Scientist: The target is the sulfur carrier subunit of molybdopterin synthase from Agaricomycotina. Its site spans strands, neighbouring loops and the C-terminal tail.

Target sequence: MALSQSITILYFAAASTSTGLTTETVPIPESGSLPLNDLPKILISRHPNASGLNDILESSQWSIDAEMVEEPERVVLKGGEEVAVICPVSGG

Starting minibinder, 85 residues: SLEDMFKELKNMLDKAAGYFTSEQARKIKRRYDEAYEAFKQGDKSETHIPLTLLQILLRKALKDDPELADKIVDFIERMKEELVQ

Predicted starting complex, target first:
Amino acid sequence: MALSQSITILYFAAASTSTGLTTETVPIPESGSLPLNDLPKILISRHPNASGLNDILESSQWSIDAEMVEEPERVVLKGGEEVAVICPVSGG
Amino acid sequence: SLEDMFKELKNMLDKAAGYFTSEQARKIKRRYDEAYEAFKQGDKSETHIPLTLLQILLRKALKDDPELADKIVDFIERMKEELVQ
């Protein structure tokens, strides 16, 4: 039994509304790693009916284990991380 | 008022403190203080982020009491909704 590693995604605000979820588990690929910049495409493909999710993810910041990510292009997920989508404040 | 909500949040965090390790308590206090200071400066973006980080920290610190975690996380969500009104 080759259970893949996984990460936990936390959704808030518009991202939660769009997906209908507060959290979900996403498996890490068989390669053993998942670049953070590849995660949005995976989330979109998992929620094809989530209107506006692409725009939400493009405008959002990320946190890993409750710390903000400054350089998402340098982040590679290995499993066990808690990744939050931090939506921007609506301007009204 | 949002000022009143910050006071109540502080009270809830103080009551929950028995669940926190020293490191968790320090991180929670830091994010609370950041949110409150940003609120006093009128900076909605700088208030919203630490409130969200608090929600994340509290889910972890209160994993053994999910009803309490839900109560405080939901309260913070209402604070975030009040912030954008």

How do they meet?

Colleague: Mainly through binder helix 3, which lies against target L10, F12, A66, M68, A84, I86 and V89. From helix 2, R30 and R31 form salt bridges with target E67. Every structure and effect on binding here is a computational judgement, with nothing measured.

Scientist: If S45Q were the only change to the binder, would binding stay the same?

Colleague: No, it is predicted to increase. On helix 3, serine only grazes target V89. The longer glutamine rests against target P88 and V89 and hydrogen-bonds to target Q61 and the V89 backbone, which probably explains the gain. This mutant becomes the working design.

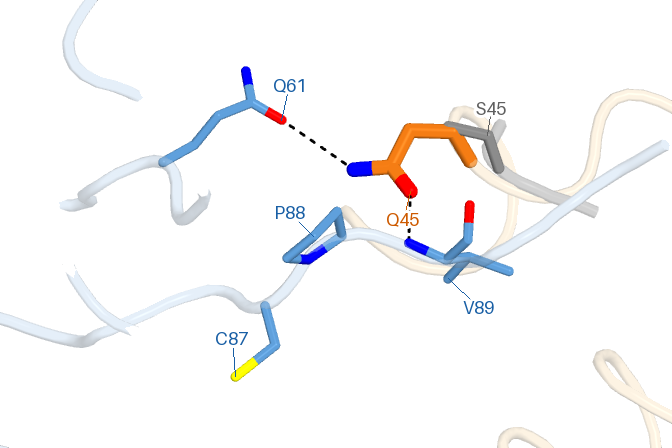
S45Q near target Q61, P88 and V89, with the old side chain gray, the new one orange and target residues blue. These views use one predicted model apiece and draw its polar contacts as dashes; the text follows the consensus of the predictions, so the two can differ.

Scientist: Would H48N/V84A bind better or worse than that?

Colleague: Better, by prediction, and both swaps stay. N48 on helix 3 keeps histidine's contact with target V89 and adds a hydrogen bond to the target C87 backbone. On helix 4, alanine only brushes target V89, where valine packs against it. The new bond may help, but neither swap is tested alone.

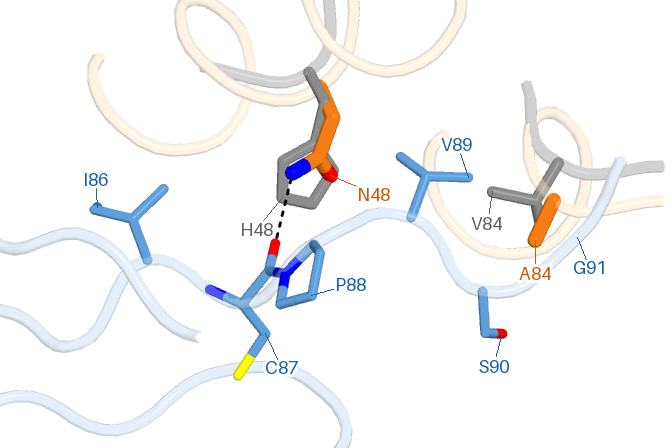
H48N/V84A beside target residues I86 through G91.

Scientist: Would you expect Q55E/L57N/K80R to help engagement?

Colleague: Yes, it should help, so all three carry forward. On helix 3, position 55 still meets target F12, while N57 largely gives up leucine's contact with target A66. R80 on helix 4, like lysine, only skims target F12. Elsewhere, binder I56 loses target A84, and binder K60 gains a salt bridge with target E82, a possible source of the benefit.

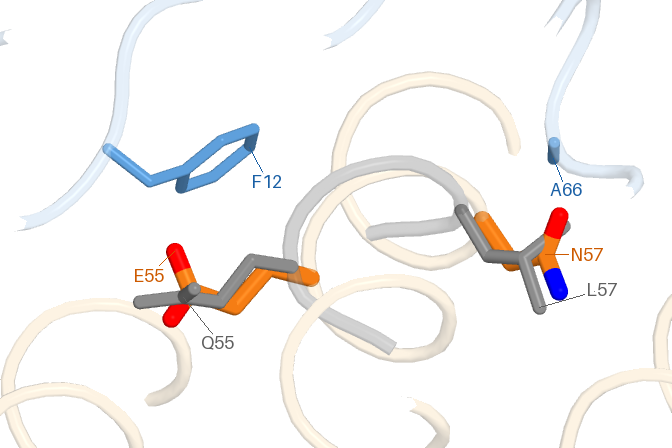
Q55E and L57N with target F12 and A66.

Scientist: After T52V/I76V/E81R, does it bind more or less avidly?

Colleague: More avidly, the predictions suggest, making this the working design. V52 on helix 3 touches target F12 and I86 as threonine does, but replaces a hydroxyl with a methyl, plausibly suiting those nonpolar neighbours. Binder E55 eases off target F12. Positions 76 and 81 on helix 4 make no lasting target contact, though they could contribute indirectly.

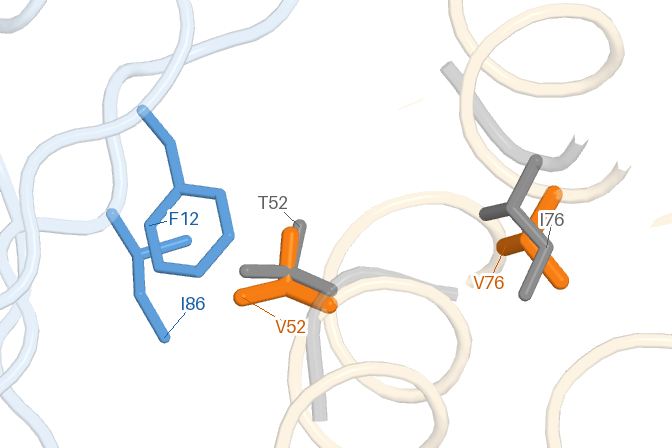
T52V and I76V, with target F12 and I86.

Scientist: How would you categorise V52M/L53V for affinity?

Colleague: Strongly affinity-reducing, by prediction. In the working design, V52 sits against target F12 and I86, and L53 against target A66 and M68. The mutant cannot be placed reliably, so its contacts are unknown. Lengthening one side chain while shortening its neighbour may spoil a close fit.

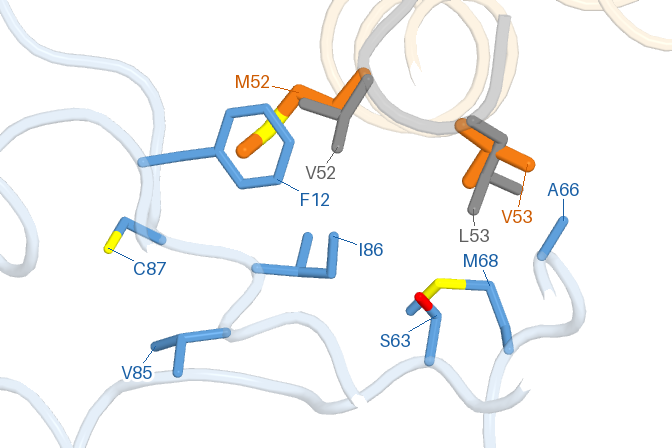
V52M/L53V with target F12, A66, M68 and I86.

Scientist: With E55R as the only difference, would binding hold steady?

Colleague: No, it is predicted to fall sharply. Arginine packs against target F12, which glutamate only grazes, so the contacts don't explain the loss. The reversed charge may be unfavorable here. E55 stays.

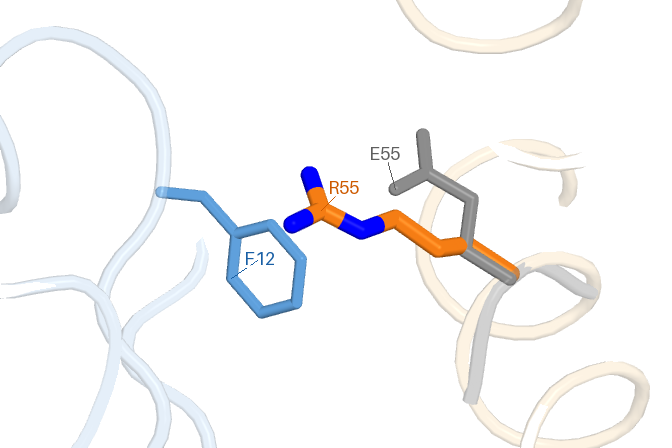
E55R beside target F12.

Scientist: Would the Q41K mutant bind better or worse?

Colleague: Neither; predicted binding is about the same. This helix 2 position has no persistent target contact with either side chain, and the working design keeps glutamine.

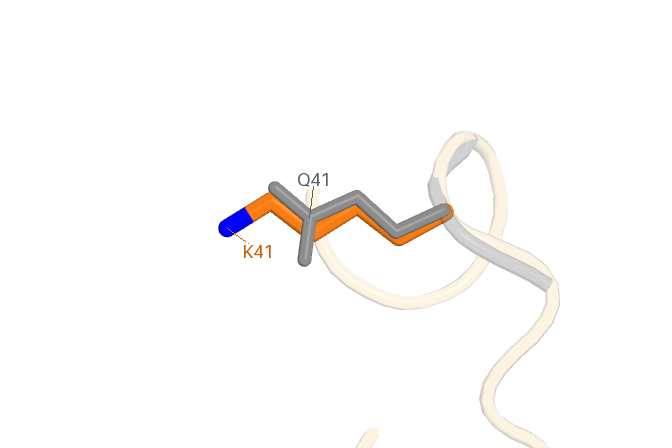
Q41K, with no target residue close enough to draw.

Scientist: Should V52I/I56V help the binder engage?

Colleague: No, it is expected to hinder engagement severely. I52 retains valine's contacts with target F12 and I86. Shortening position 56 keeps target L10 and A66 but loses F12. That lost packing may be the cost, though extra bulk at 52 could also matter.

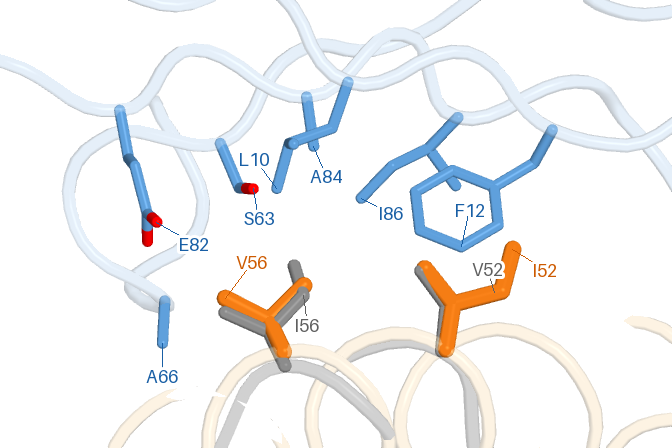
V52I/I56V among target L10, F12, A66 and I86.

Scientist: After Q45N/E55K/I56R, is binding more or less avid?

Colleague: Far less avid, as modelled, and no dependable bound arrangement emerges. Asparagine may be too short for Q45's hydrogen bonds, lysine reverses the charge at 55, and arginine puts a charge where I56 meets nonpolar target L10, F12 and A66. Any of these could contribute.

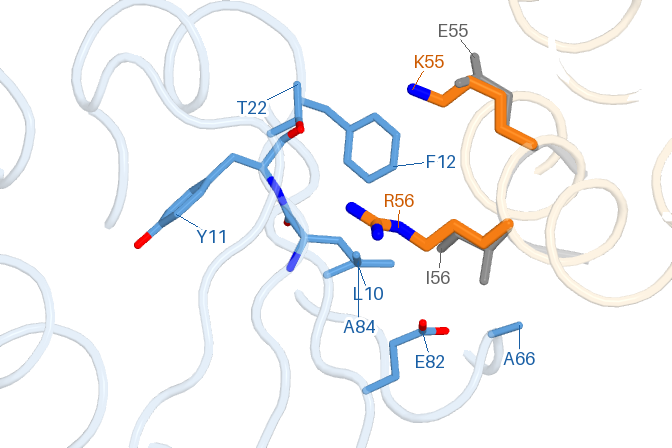
E55K and I56R, laid onto the working design's pose, near target L10, F12 and A66.

Scientist: Is Q45E/R80M/A84V affinity-enhancing, reducing or neutral?

Colleague: Affinity-reducing, in the predictions. E45 keeps the bond to the target V89 backbone but loses target Q61, and binder N48 loses its bond to target C87. M80 gives up arginine's faint contacts, while binder E55 settles against target F12. V84 packs against target V89 but lacks alanine's backbone bond to target G92. The added packing apparently cannot offset the lost hydrogen bonds.

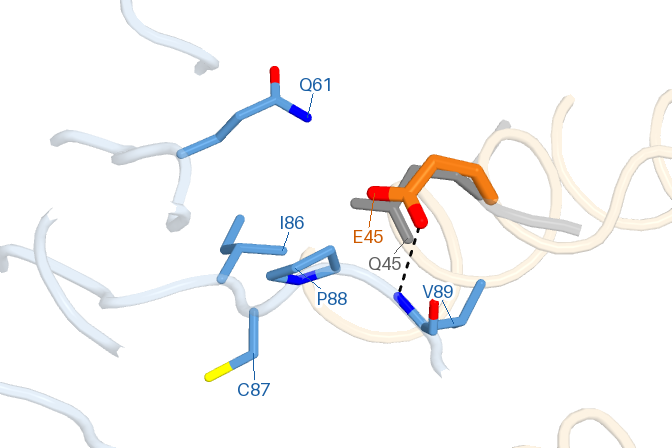
Q45E near target Q61, P88 and V89.

Scientist: If N48H/E77D/A84G were the only difference, would binding be unchanged?

Colleague: No, it is computed to decrease. H48 still bonds to the target C87 backbone, and G84 to target G92. On helix 4, D77 loses only a glancing touch of target F12, so the contacts explain little. Glycine might loosen the helix end.

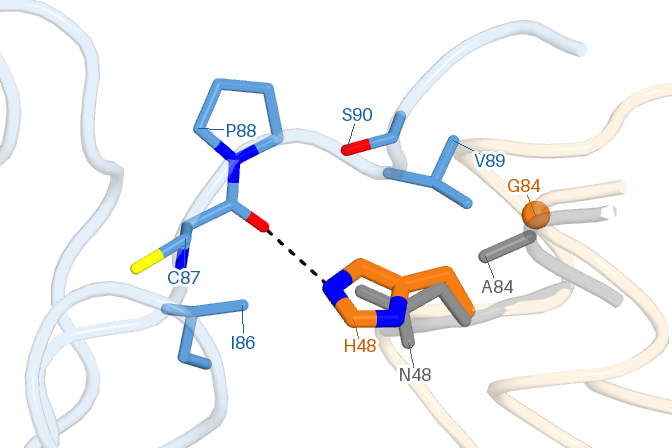
N48H and A84G beside target residues I86 through S90.

Scientist: Would binder E82R do better or worse than the working design?

Colleague: About the same, by prediction, so it isn't adopted. Neither side chain at this helix 4 position steadily touches the target, probably why the charge reversal is tolerated.

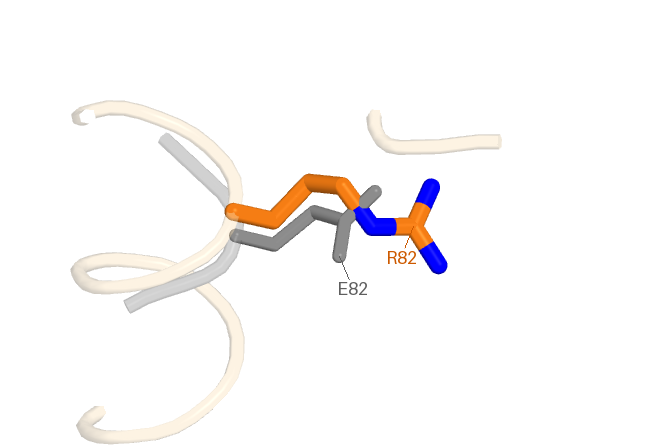
Binder E82R, with no target residue near enough to show.

Scientist: Would you expect E67A/E82R on the binder to help?

Colleague: No, modelled engagement seems unaffected. Both helix 4 positions lack stable target contacts before and after, and the working design stands.

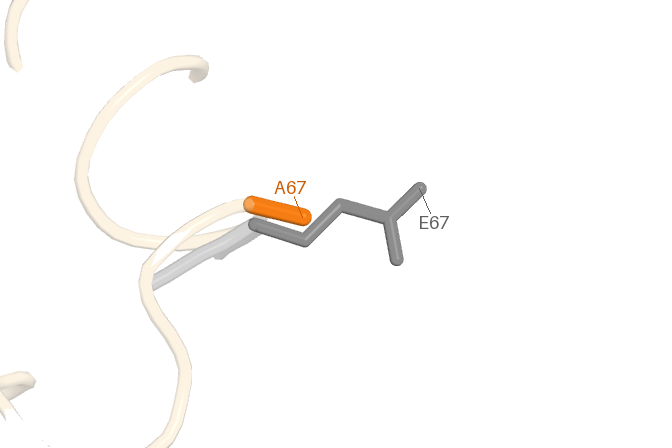
Binder E67A, with no target residue in drawing range.

Scientist: Does R80E make binding more or less avid?

Colleague: Apparently neither; computed binding looks unchanged. Glutamate drops arginine's light touch on target F12 and A13, while binder E55 gains packing against F12. These contacts seem peripheral, and R80 stays.

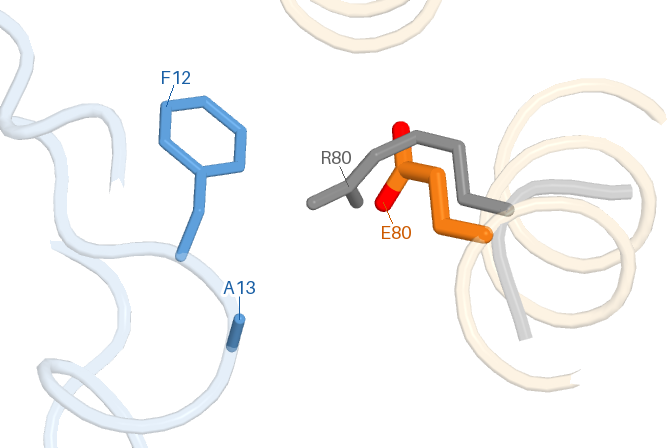
R80E with target F12 and A13.

Scientist: Which category fits I49V/L53V/A84S?

Colleague: Strongly affinity-reducing, by prediction, with no trustworthy placement on the target. I49 and L53 normally cover target M68, with L53 also reaching target A66, and valines may fall short. L53V also appears in the earlier mutant with V52M, but never alone. Serine's effect on the backbone bond to target G92 is unknown.

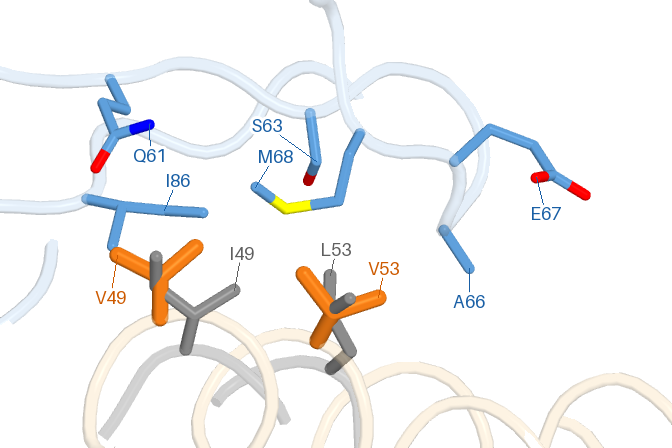
I49V and L53V near target A66, M68 and I86.

Scientist: Would binding stay the same with just V52Y/N57V/A84W?

Colleague: No, a large decrease is predicted. Y52 still meets target F12 and I86, and position 57 still only brushes target A66. W84 lies against target V89 without the backbone bond to target G92, and binder Q45 loses target Q61. The bulky rings may shift the binder enough to disrupt those bonds.

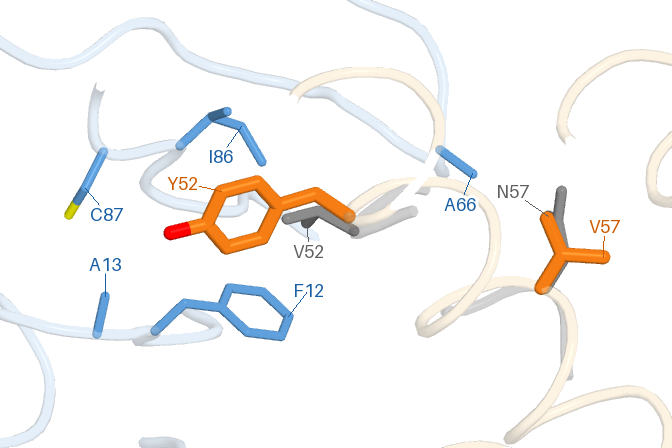
V52Y and N57V with target F12, A66 and I86.

Scientist: Which design comes out best overall?

Colleague: The one carrying S45Q/H48N/T52V/Q55E/L57N/I76V/K80R/E81R/V84A. It is predicted to bind far better than the start, with a confidently modelled interface.

Its sequence: SLEDMFKELKNMLDKAAGYFTSEQARKIKRRYDEAYEAFKQGDKQETNIPLVLLEINLRKALKDDPELADKIVDFVERMRRELAQ

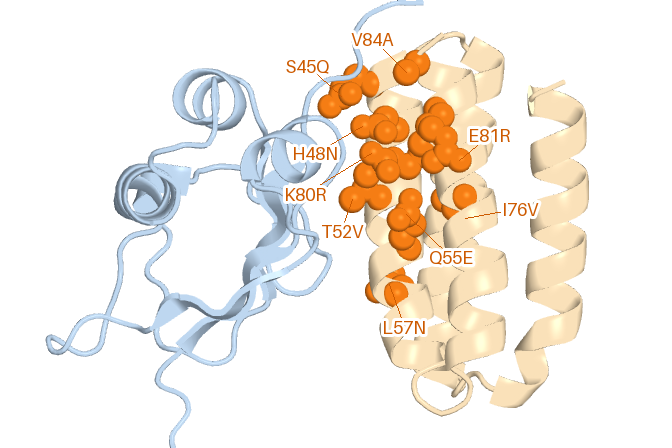
The final complex, with the target pale blue, the binder pale orange and side chains that differ from the start as orange spheres.

Scientist: So what does this target want from a binder?

Colleague: The predictions favor a closely fitted aliphatic face on helix 3: I49 and L53 over target M68, V52 against target F12 and I86, and I56 against target L10, F12 and A66.

Around that face, they favor polar partners. The amides of Q45 and N48 bond to target Q61 and the tail's backbone, and a small A84 accompanies backbone bonds from the binder's end to target G92. Positively charged R31 and K60 pair with target E67 and E82, respectively, though neither is varied.

They argue against arginine at binder position 55 and, from combined swaps only, against enlarging 52 or 84, shortening 49, 53 or 56, putting a charge at 56, or replacing Q45. The charge changes at binder positions 41, 67, 80 and 82 make little predicted difference.